Designing a nanobody against a DUF7344 domain

The target is a DUF7344 domain-containing protein from Natrialbaceae: MDREETPREQFDEVFRALADRQRRIALACLLESERALTITELANEIIVREDETRETAPPAGELGRVRIELYHKQLPLLAESDLVRYSADRDRVEPTDRVDEIDSFLPVE

The starting nanobody, numbered sequentially along its chain, is: EVQLVESGGGLVQPGGSLRLSCAASGRGFILYTMGWFRQAPGKGRELVASIEGRLGTTYYPDSVEGRFTISRDNAKRMVYLQMNSLRAEDTAVYYCAARRRGSDSDEYDYWGQGTQVTVSS

Here is the predicted structure of the unmutated complex.
Amino acid sequence: MDREETPREQFDEVFRALADRQRRIALACLLESERALTITELANEIIVREDETRETAPPAGELGRVRIELYHKQLPLLAESDLVRYSADRDRVEPTDRVDEIDSFLPVE
Amino acid sequence: EVQLVESGGGLVQPGGSLRLSCAASGRGFILYTMGWFRQAPGKGRELVASIEGRLGTTYYPDSVEGRFTISRDNAKRMVYLQMNSLRAEDTAVYYCAARRRGSDSDEYDYWGQGTQVTVSS
Repeated sequence: MDREETPREQFDEVFRALADRQRRIALACLLESERALTITELANEIIVREDETRETAPPAGELGRVRIELYHKQLPLLAESDLVRYSADRDRVEPTDRVDEIDSFLPVE
Repeated sequence: EVQLVESGGGLVQPGGSLRLSCAASGRGFILYTMGWFRQAPGKGRELVASIEGRLGTTYYPDSVEGRFTISRDNAKRMVYLQMNSLRAEDTAVYYCAARRRGSDSDEYDYWGQGTQVTVSS
């Protein structure tokens, strides 16, 4: 539908997508999974990694908050940059082949 | 859409070594689990080594464990199989194969043409 973006525009979108730590963590989770993840599964993986320690269970409501952020903000931005595919009907998030280009910027476990 | 090309096969004496190489082209290499399979005459294909894309976790069946080592170079999009202490029963056509992660299938969908390894006196 839309006009094809120039290489410079594509670079800017990828750079913006990677500027947020939560989006980088999300991509790393997807790359380490054998299967496509549901939004809830991805949210749980992010919470585990954002806690960075083994201290406490997440606060009440944290899963709901992260799921809302993923659905409304993070996944749309990643999809716009062609880094993930997600549709609500399937409730499946998977990385695209483009992640090959940006793996070096992602956190290691 | 990955294309795979094997090389490094040949004739070797028992106890010898060979290193097979597999060049992958296409995008998304890190998303693929890579495997080496072999097929001896009159037999089915047998997985002899696999290596996951990002974490590099490897697997070997008992028949080759300790003798074969799989490795990958993601920057060069290469997969290798180092085969040591070769035996006559290792004689087969060896195939490089790829399975994309993040699907509900465990099938290897992409295959090279194969390279012959013959272990004979």

All structures and binding outcomes here are computed predictions, not measurements.

Problem. The starting binder has no reliable pose, so its Leu55 (CDR2) and Gly102 (CDR3) have no assigned contacts. Do L55I and G102F improve predicted binding?

Solution. Yes, predicted binding goes up, and a pose emerges. Ile55 rests on target Glu32, and Phe102 lies against target Arg35, Ala36, Glu94 and Pro95. The ring plausibly supplies an anchor that glycine cannot, though either replacement could be responsible. This variant becomes the parent sequence.

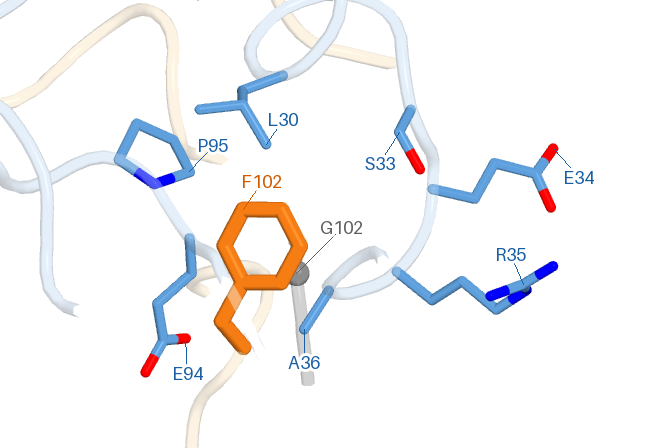
G102F near target Arg35, Ala36, Glu94 and Pro95, with the old side chain gray, the new one orange and target residues blue. These views use one predicted model apiece and draw its polar contacts as dashes; a bond that most other predictions lack is treated as absent in the text.

Problem. Binder Leu31 (CDR1) touches target Pro95, Asp97 and Val99, while binder Arg101 hydrogen-bonds to the backbone of target Leu31 and Ser33. Do L31F and R101Y leave predicted binding better or worse?

Solution. Much worse, with no dependable pose. Tyrosine probably cannot reproduce arginine's backbone bonds, and phenylalanine may crowd leucine's site. The parent sequence stays.

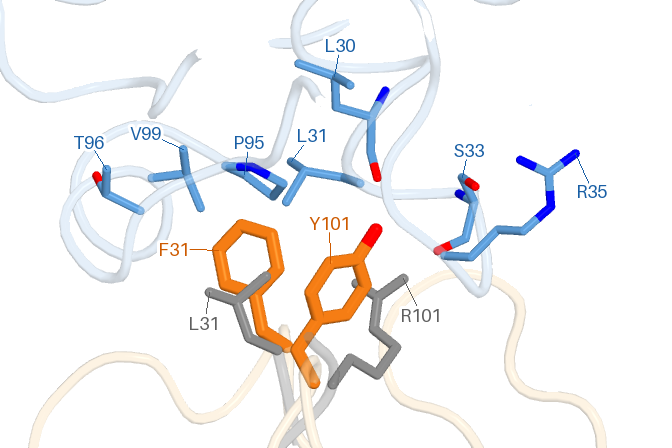
L31F and R101Y overlaid on the parent's pose, near target Leu31, Ser33 and Pro95.

Problem. Binder Ile55 contacts target Glu32. Binder Arg100 forms a salt bridge with target Asp97 but sits near the like-charged target Arg85. After I55Y and R100L, how well is the binder expected to bind?

Solution. Probably far less well, as the model cannot place it. Losing the salt bridge may cost more than relieving the repulsion gains, or tyrosine may be too bulky. Neither replacement is kept.

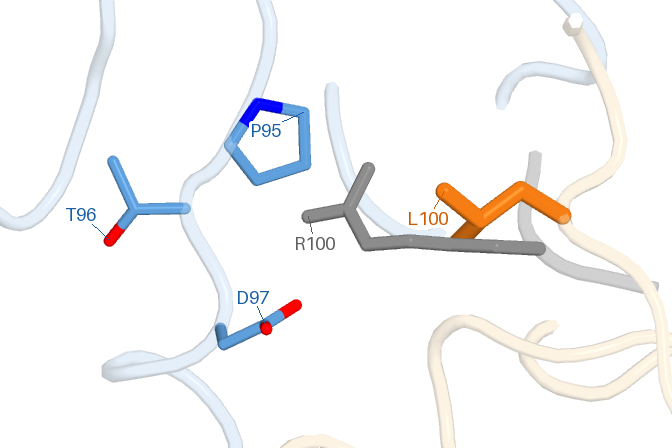
R100L overlaid on the parent's pose, near target Pro95, Thr96 and Asp97.

Problem. Binder Phe29 grazes target Asp100, and binder Glu52 sits near the like-charged target Glu34. Do F29T and E52R strengthen predicted binding?

Solution. No, it is predicted to bind much worse, without a settled pose. Charge reversal looks attractive on paper, but arginine may not fit, or CDR1 may need its ring at 29. Both are dropped.

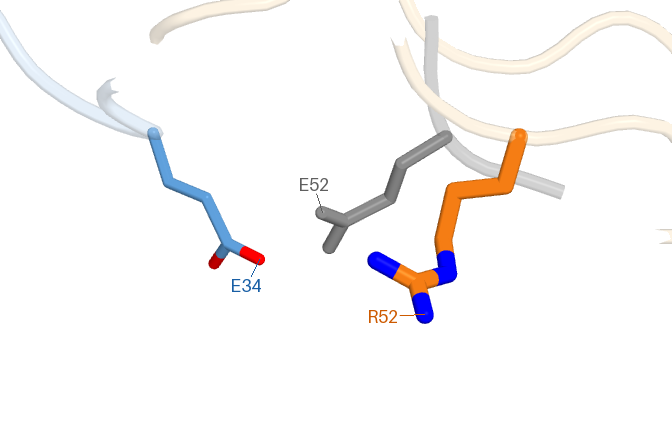
E52R beside target Glu34.

Problem. From the same contacts, binder Phe29 by target Asp100 and binder Glu52 by target Glu34, do F29Y and E52F leave predicted binding better or worse?

Solution. Much better. Phe52 lies against target Glu34, while Tyr29 still only brushes Asp100. Binder Ile30 and Arg54 gain backbone hydrogen bonds to target Asp100 and Glu32, respectively, though Arg54 loses its salt bridge to Glu32. Binder Leu31 trades target Val99 for Thr96, and Ile30 leaves target Asp103. Swapping repulsion for a flat packing surface likely helps, but Tyr29 may contribute. This is the new parent sequence.

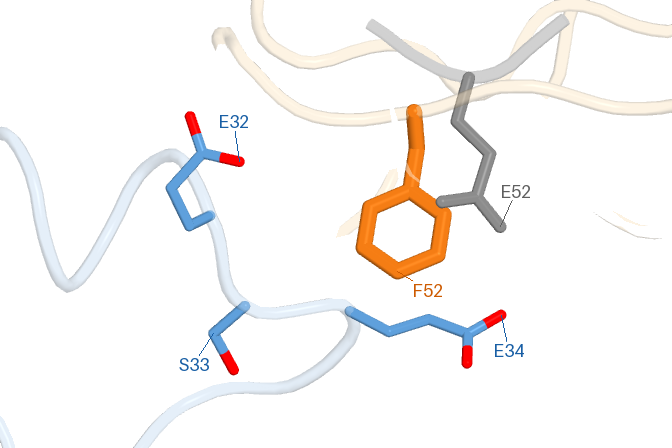
E52F beside target Glu32, Ser33 and Glu34.

Problem. Binder Ile30 presses on target Asp100 and makes a backbone hydrogen bond to it. Binder Phe102 covers target Ser33, Arg35, Ala36, Glu94 and Pro95. After I30V and F102M, what binding is expected?

Solution. Probably far weaker than before, with no trustworthy pose. Valine is shorter and methionine lacks a rigid face, so either could loosen the fit. The parent sequence stands.

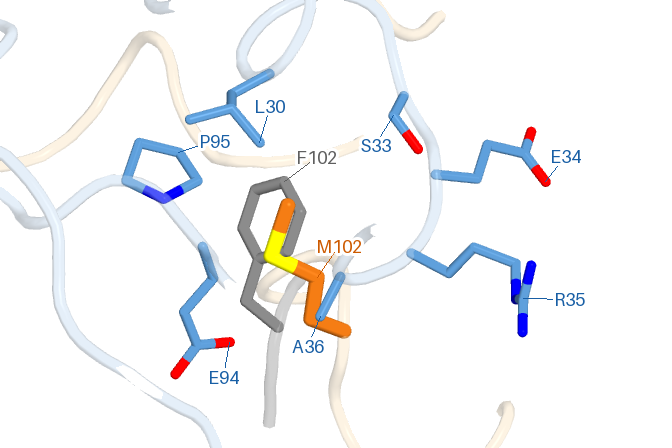
F102M near target Ser33, Arg35, Ala36, Glu94 and Pro95.

Problem. Binder Leu31 sits on target Pro95, Thr96 and Asp97, and binder Phe52 on target Glu34. Do L31F and F52M raise predicted affinity?

Solution. No, predicted affinity falls sharply and the pose is lost. L31F has now accompanied this result twice, suggesting a leucine-sized site, although losing the ring at 52 could also explain it. Neither is retained.

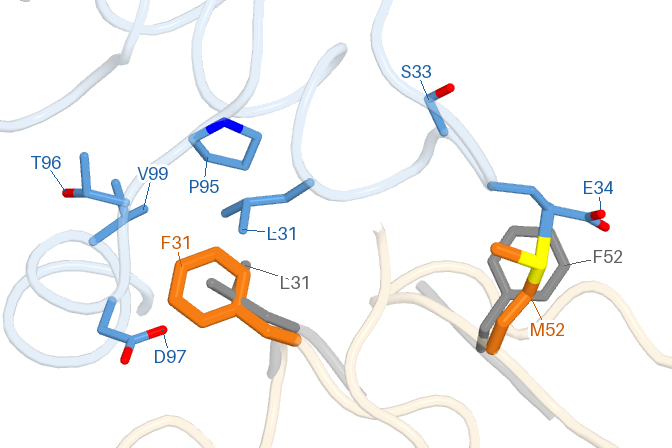
L31F and F52M near target Glu34, Pro95, Thr96 and Asp97.

Problem. Binder Gly53 skims target Leu31 and Glu32. Binder Arg54 touches target Leu31, makes a backbone hydrogen bond to Glu32, bonds to the backbone of Asp103, Leu106 and Pro107, and forms a salt bridge with Asp103. Are G53R and R54T predicted to help or hurt?

Solution. They hurt predicted binding greatly, though a pose remains. Arg53 leans on target Leu31 and Glu32, but Thr54 only grazes Glu109, and binder Ile55 loses its hold on target Glu32. Moving the arginine one position apparently fails to rebuild its network. The variant is set aside.

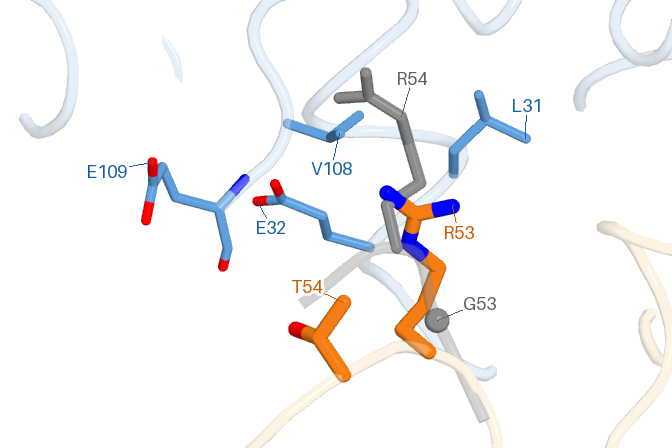
G53R and R54T near target Leu31, Glu32 and Glu109, with the old binder overlaid on the new pose.

Problem. Binder Gly53 again starts beside target Leu31 and Glu32, with Arg54 bonded around target Asp103. After G53E and R54I, how well is the binder expected to bind?

Solution. Probably far less well, and no clear pose is found. Isoleucine's side chain cannot donate hydrogen bonds, and glutamate may repel target Glu32. The parent sequence is unchanged.

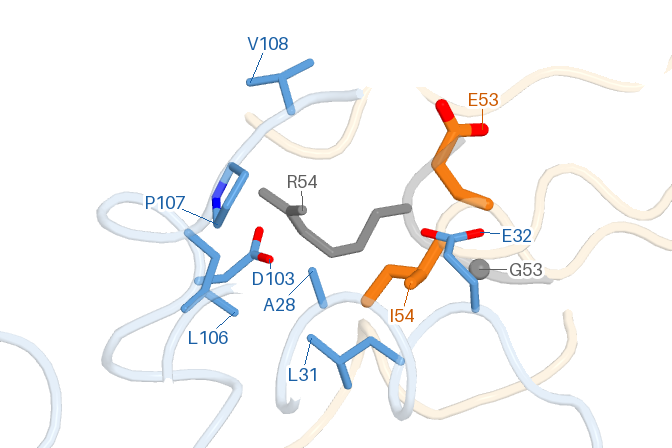
G53E and R54I overlaid on the parent's pose, near target Glu32, Asp103, Leu106 and Pro107.

Problem. Binder Arg27 touches target Asp97 and forms a salt bridge with Glu101, while binder Asp109 has no lasting target contact. Do R27Y and D109K improve predicted binding?

Solution. Yes, predicted binding rises. Tyr27 lies along target Asp97 and Glu101 and hydrogen-bonds to Glu101, while Lys109 stays out of steady contact. Packing plus a hydrogen bond may outweigh the salt bridge, or lysine may help at a distance against this acidic target. Both enter the parent sequence.

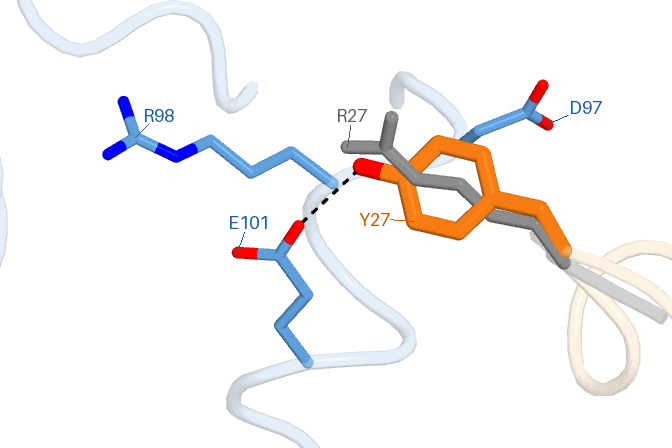
R27Y beside target Asp97, Arg98 and Glu101.

Problem. Binder Arg99 forms a salt bridge with target Glu34, and binder Phe102 spans the target patch around Ala36 and Pro95. Do R99P and F102M leave predicted binding better or worse?

Solution. Far worse, with no convincing pose. Proline removes the charge and may bend CDR3, while methionine again takes away the ring. Both are discarded.

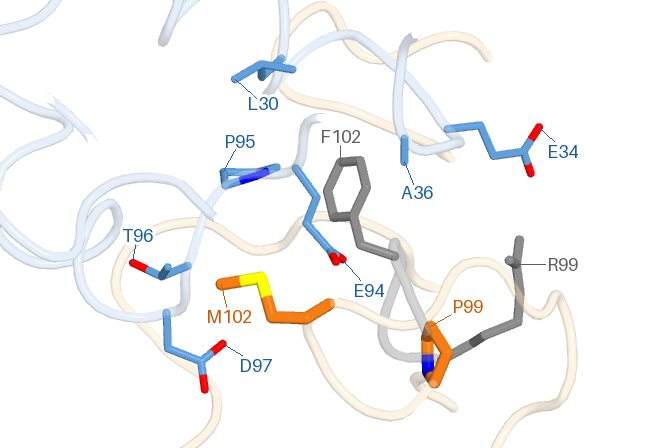
R99P and F102M overlaid on the parent's pose, near target Glu34, Ala36 and Pro95.

Problem. Binder Ile30 contacts target Leu31 and Asp100, and binder Gly53 lightly meets target Leu31 and Glu32. After I30Y and G53Y, what binding is expected?

Solution. Probably much weaker, with the binder's placement uncertain. Two large rings near target Leu31 may overcrowd the interface. The parent sequence stays.

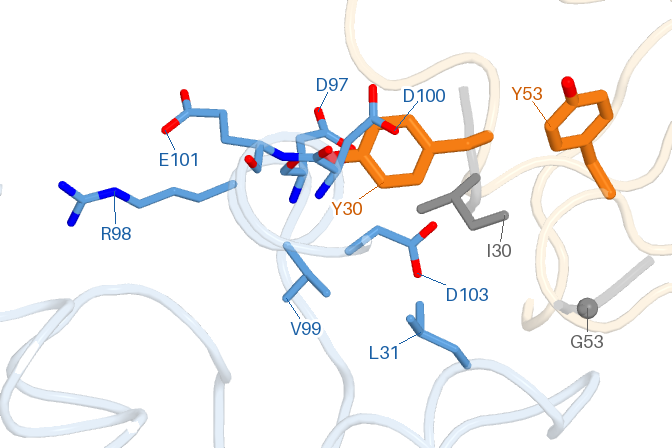
I30Y and G53Y overlaid on the parent's pose, near target Leu31, Asp100 and Asp103.

Problem. Binder Tyr29 makes a backbone hydrogen bond to target Asp100, and binder Asp104 has no consistent target partner. Do Y29S and D104T increase predicted affinity?

Solution. No, it is predicted to bind far worse and loses its pose. The contacts do not explain this, though either side chain might support its own loop. Neither replacement is kept.

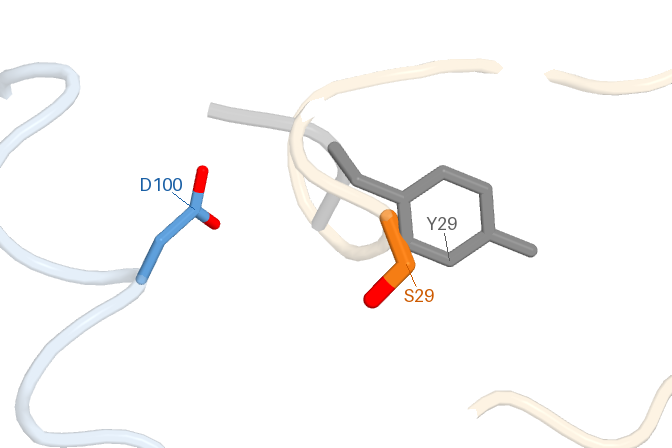
Y29S beside target Asp100.

Problem. Binder Tyr27 touches target Asp97 and hydrogen-bonds to Glu101. Binder Arg101 rests on target Glu34 and bonds to the backbone of Leu31 and Ser33. Do Y27F and R101K leave predicted binding stronger or weaker?

Solution. Much weaker, with no reliable pose. These conservative replacements remove tyrosine's hydroxyl and arginine's forked guanidinium group, and either may be needed for hydrogen bonding. Both are dropped.

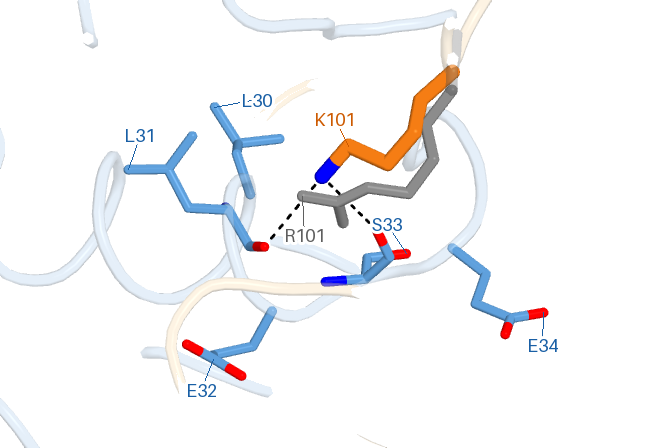
R101K near target Leu31, Ser33 and Glu34.

Problem. Binder Tyr29 has its backbone bond to target Asp100, and binder Phe102 fills the target patch from Ser33 to Pro95. After Y29F and F102Y, how well is the binder expected to bind?

Solution. Probably far less well, although it keeps a pose. Phe29 preserves the backbone bond, and Tyr102 retains the packing while adding hydrogen bonds to the backbone of target Leu30 and Ser33. The contacts do not account for the decline; burying a hydroxyl may be costly, or Tyr29 may matter indirectly. The parent sequence stands.

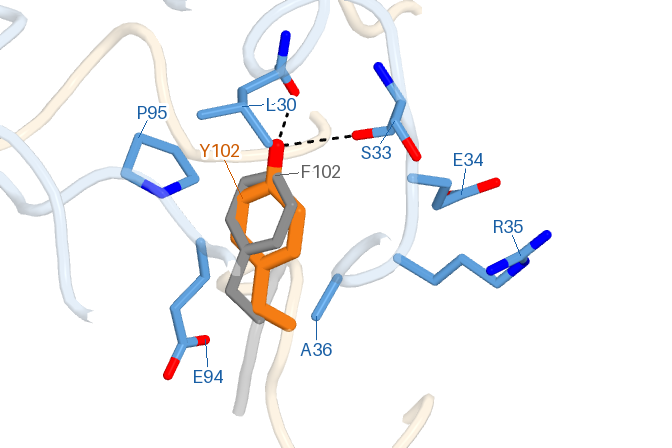
F102Y near target Leu30, Ser33, Ala36 and Pro95.

Problem. Binder Gly28 makes a backbone hydrogen bond to target Asp100, and binder Arg54 bonds to target Glu32, Asp103, Leu106 and Pro107. Do G28P and R54K improve predicted binding?

Solution. No, predicted binding drops steeply. Pro28 touches target Asp97 and Asp100 but has no amide hydrogen to donate, and binder Tyr27 loses its contacts. Lys54 keeps target Glu32 and Asp103 and meets Val108, but releases Leu106 and Pro107. These losses probably outweigh a new salt bridge from binder Asp104 to target Arg92. Neither replacement is retained.

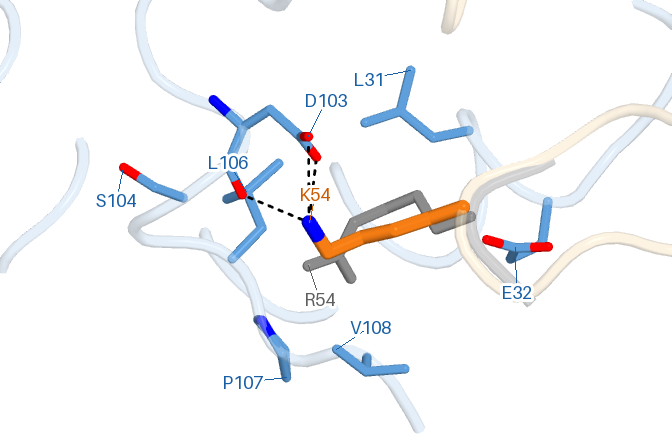
R54K near target Glu32, Asp103, Leu106, Pro107 and Val108.

Problem. Binder Arg54 holds the target backbone at Asp103, Leu106 and Pro107, and binder Phe102 lies over target Ala36 and Pro95. Do R54K and F102L leave predicted binding better or worse?

Solution. Much worse, without a dependable pose. Lysine likely cannot bridge as many backbone oxygens, and leucine offers less surface than the ring. The parent sequence is kept.

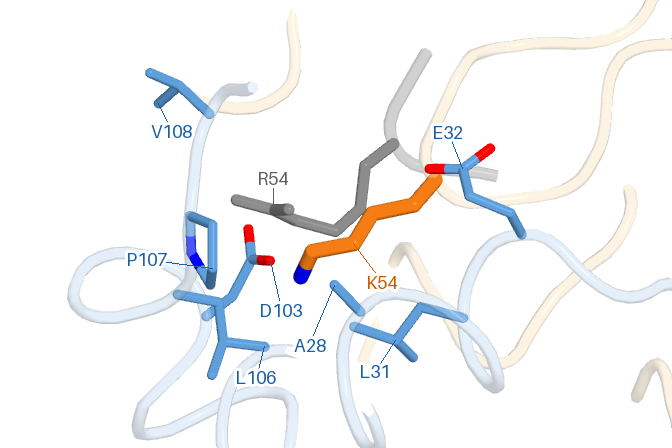
R54K overlaid on the parent's pose, near target Asp103, Leu106 and Pro107.

The best design carries R27Y, F29Y, E52F, L55I, G102F and D109K. It has a confidently modelled interface and is predicted to bind far better than the start: EVQLVESGGGLVQPGGSLRLSCAASGYGYILYTMGWFRQAPGKGRELVASIFGRIGTTYYPDSVEGRFTISRDNAKRMVYLQMNSLRAEDTAVYYCAARRRFSDSDEYKYWGQGTQVTVSS

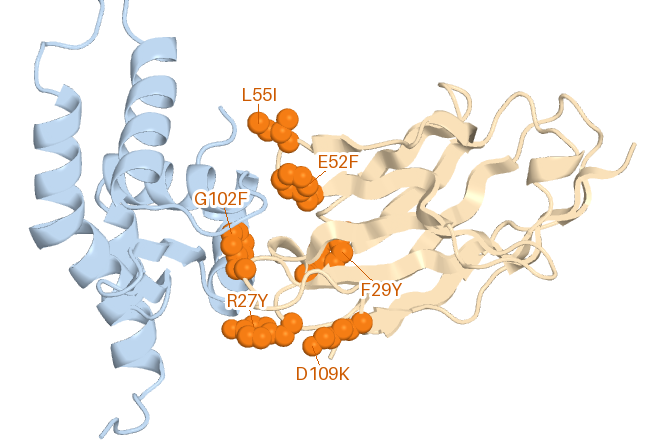
The final complex, with the target pale blue, the binder pale orange and side chains that differ from the start as orange spheres.

What does this target want from a binder? Replacements came in pairs, so individual preferences remain inferences. The predictions favor arginines for its acidic side chains and exposed backbone: binder Arg54 at target Asp103, Leu106 and Pro107, Arg101 at Leu31 and Ser33, Arg99 at Glu34, Arg100 at Asp97, and framework Arg77 at Asp100.

They also favor well-fitted rings, with binder Phe102 over target Ala36 and Pro95, Phe52 against Ser33 and Glu34, and Tyr27 bonded to Glu101. Binder Gly28 and Tyr29 hold target Asp100 through their backbones, while the aliphatic binder residues Ile30, Leu31 and Ile55 cover target Leu31, Pro95 and Glu32, respectively.

The predictions argue against an acid at binder position 52, lysine in place of Arg54 or Arg101, proline at 28 or 99, small side chains at 29, added bulk at 30, 31, 53 or 55, and methionine, leucine or tyrosine in place of Phe102.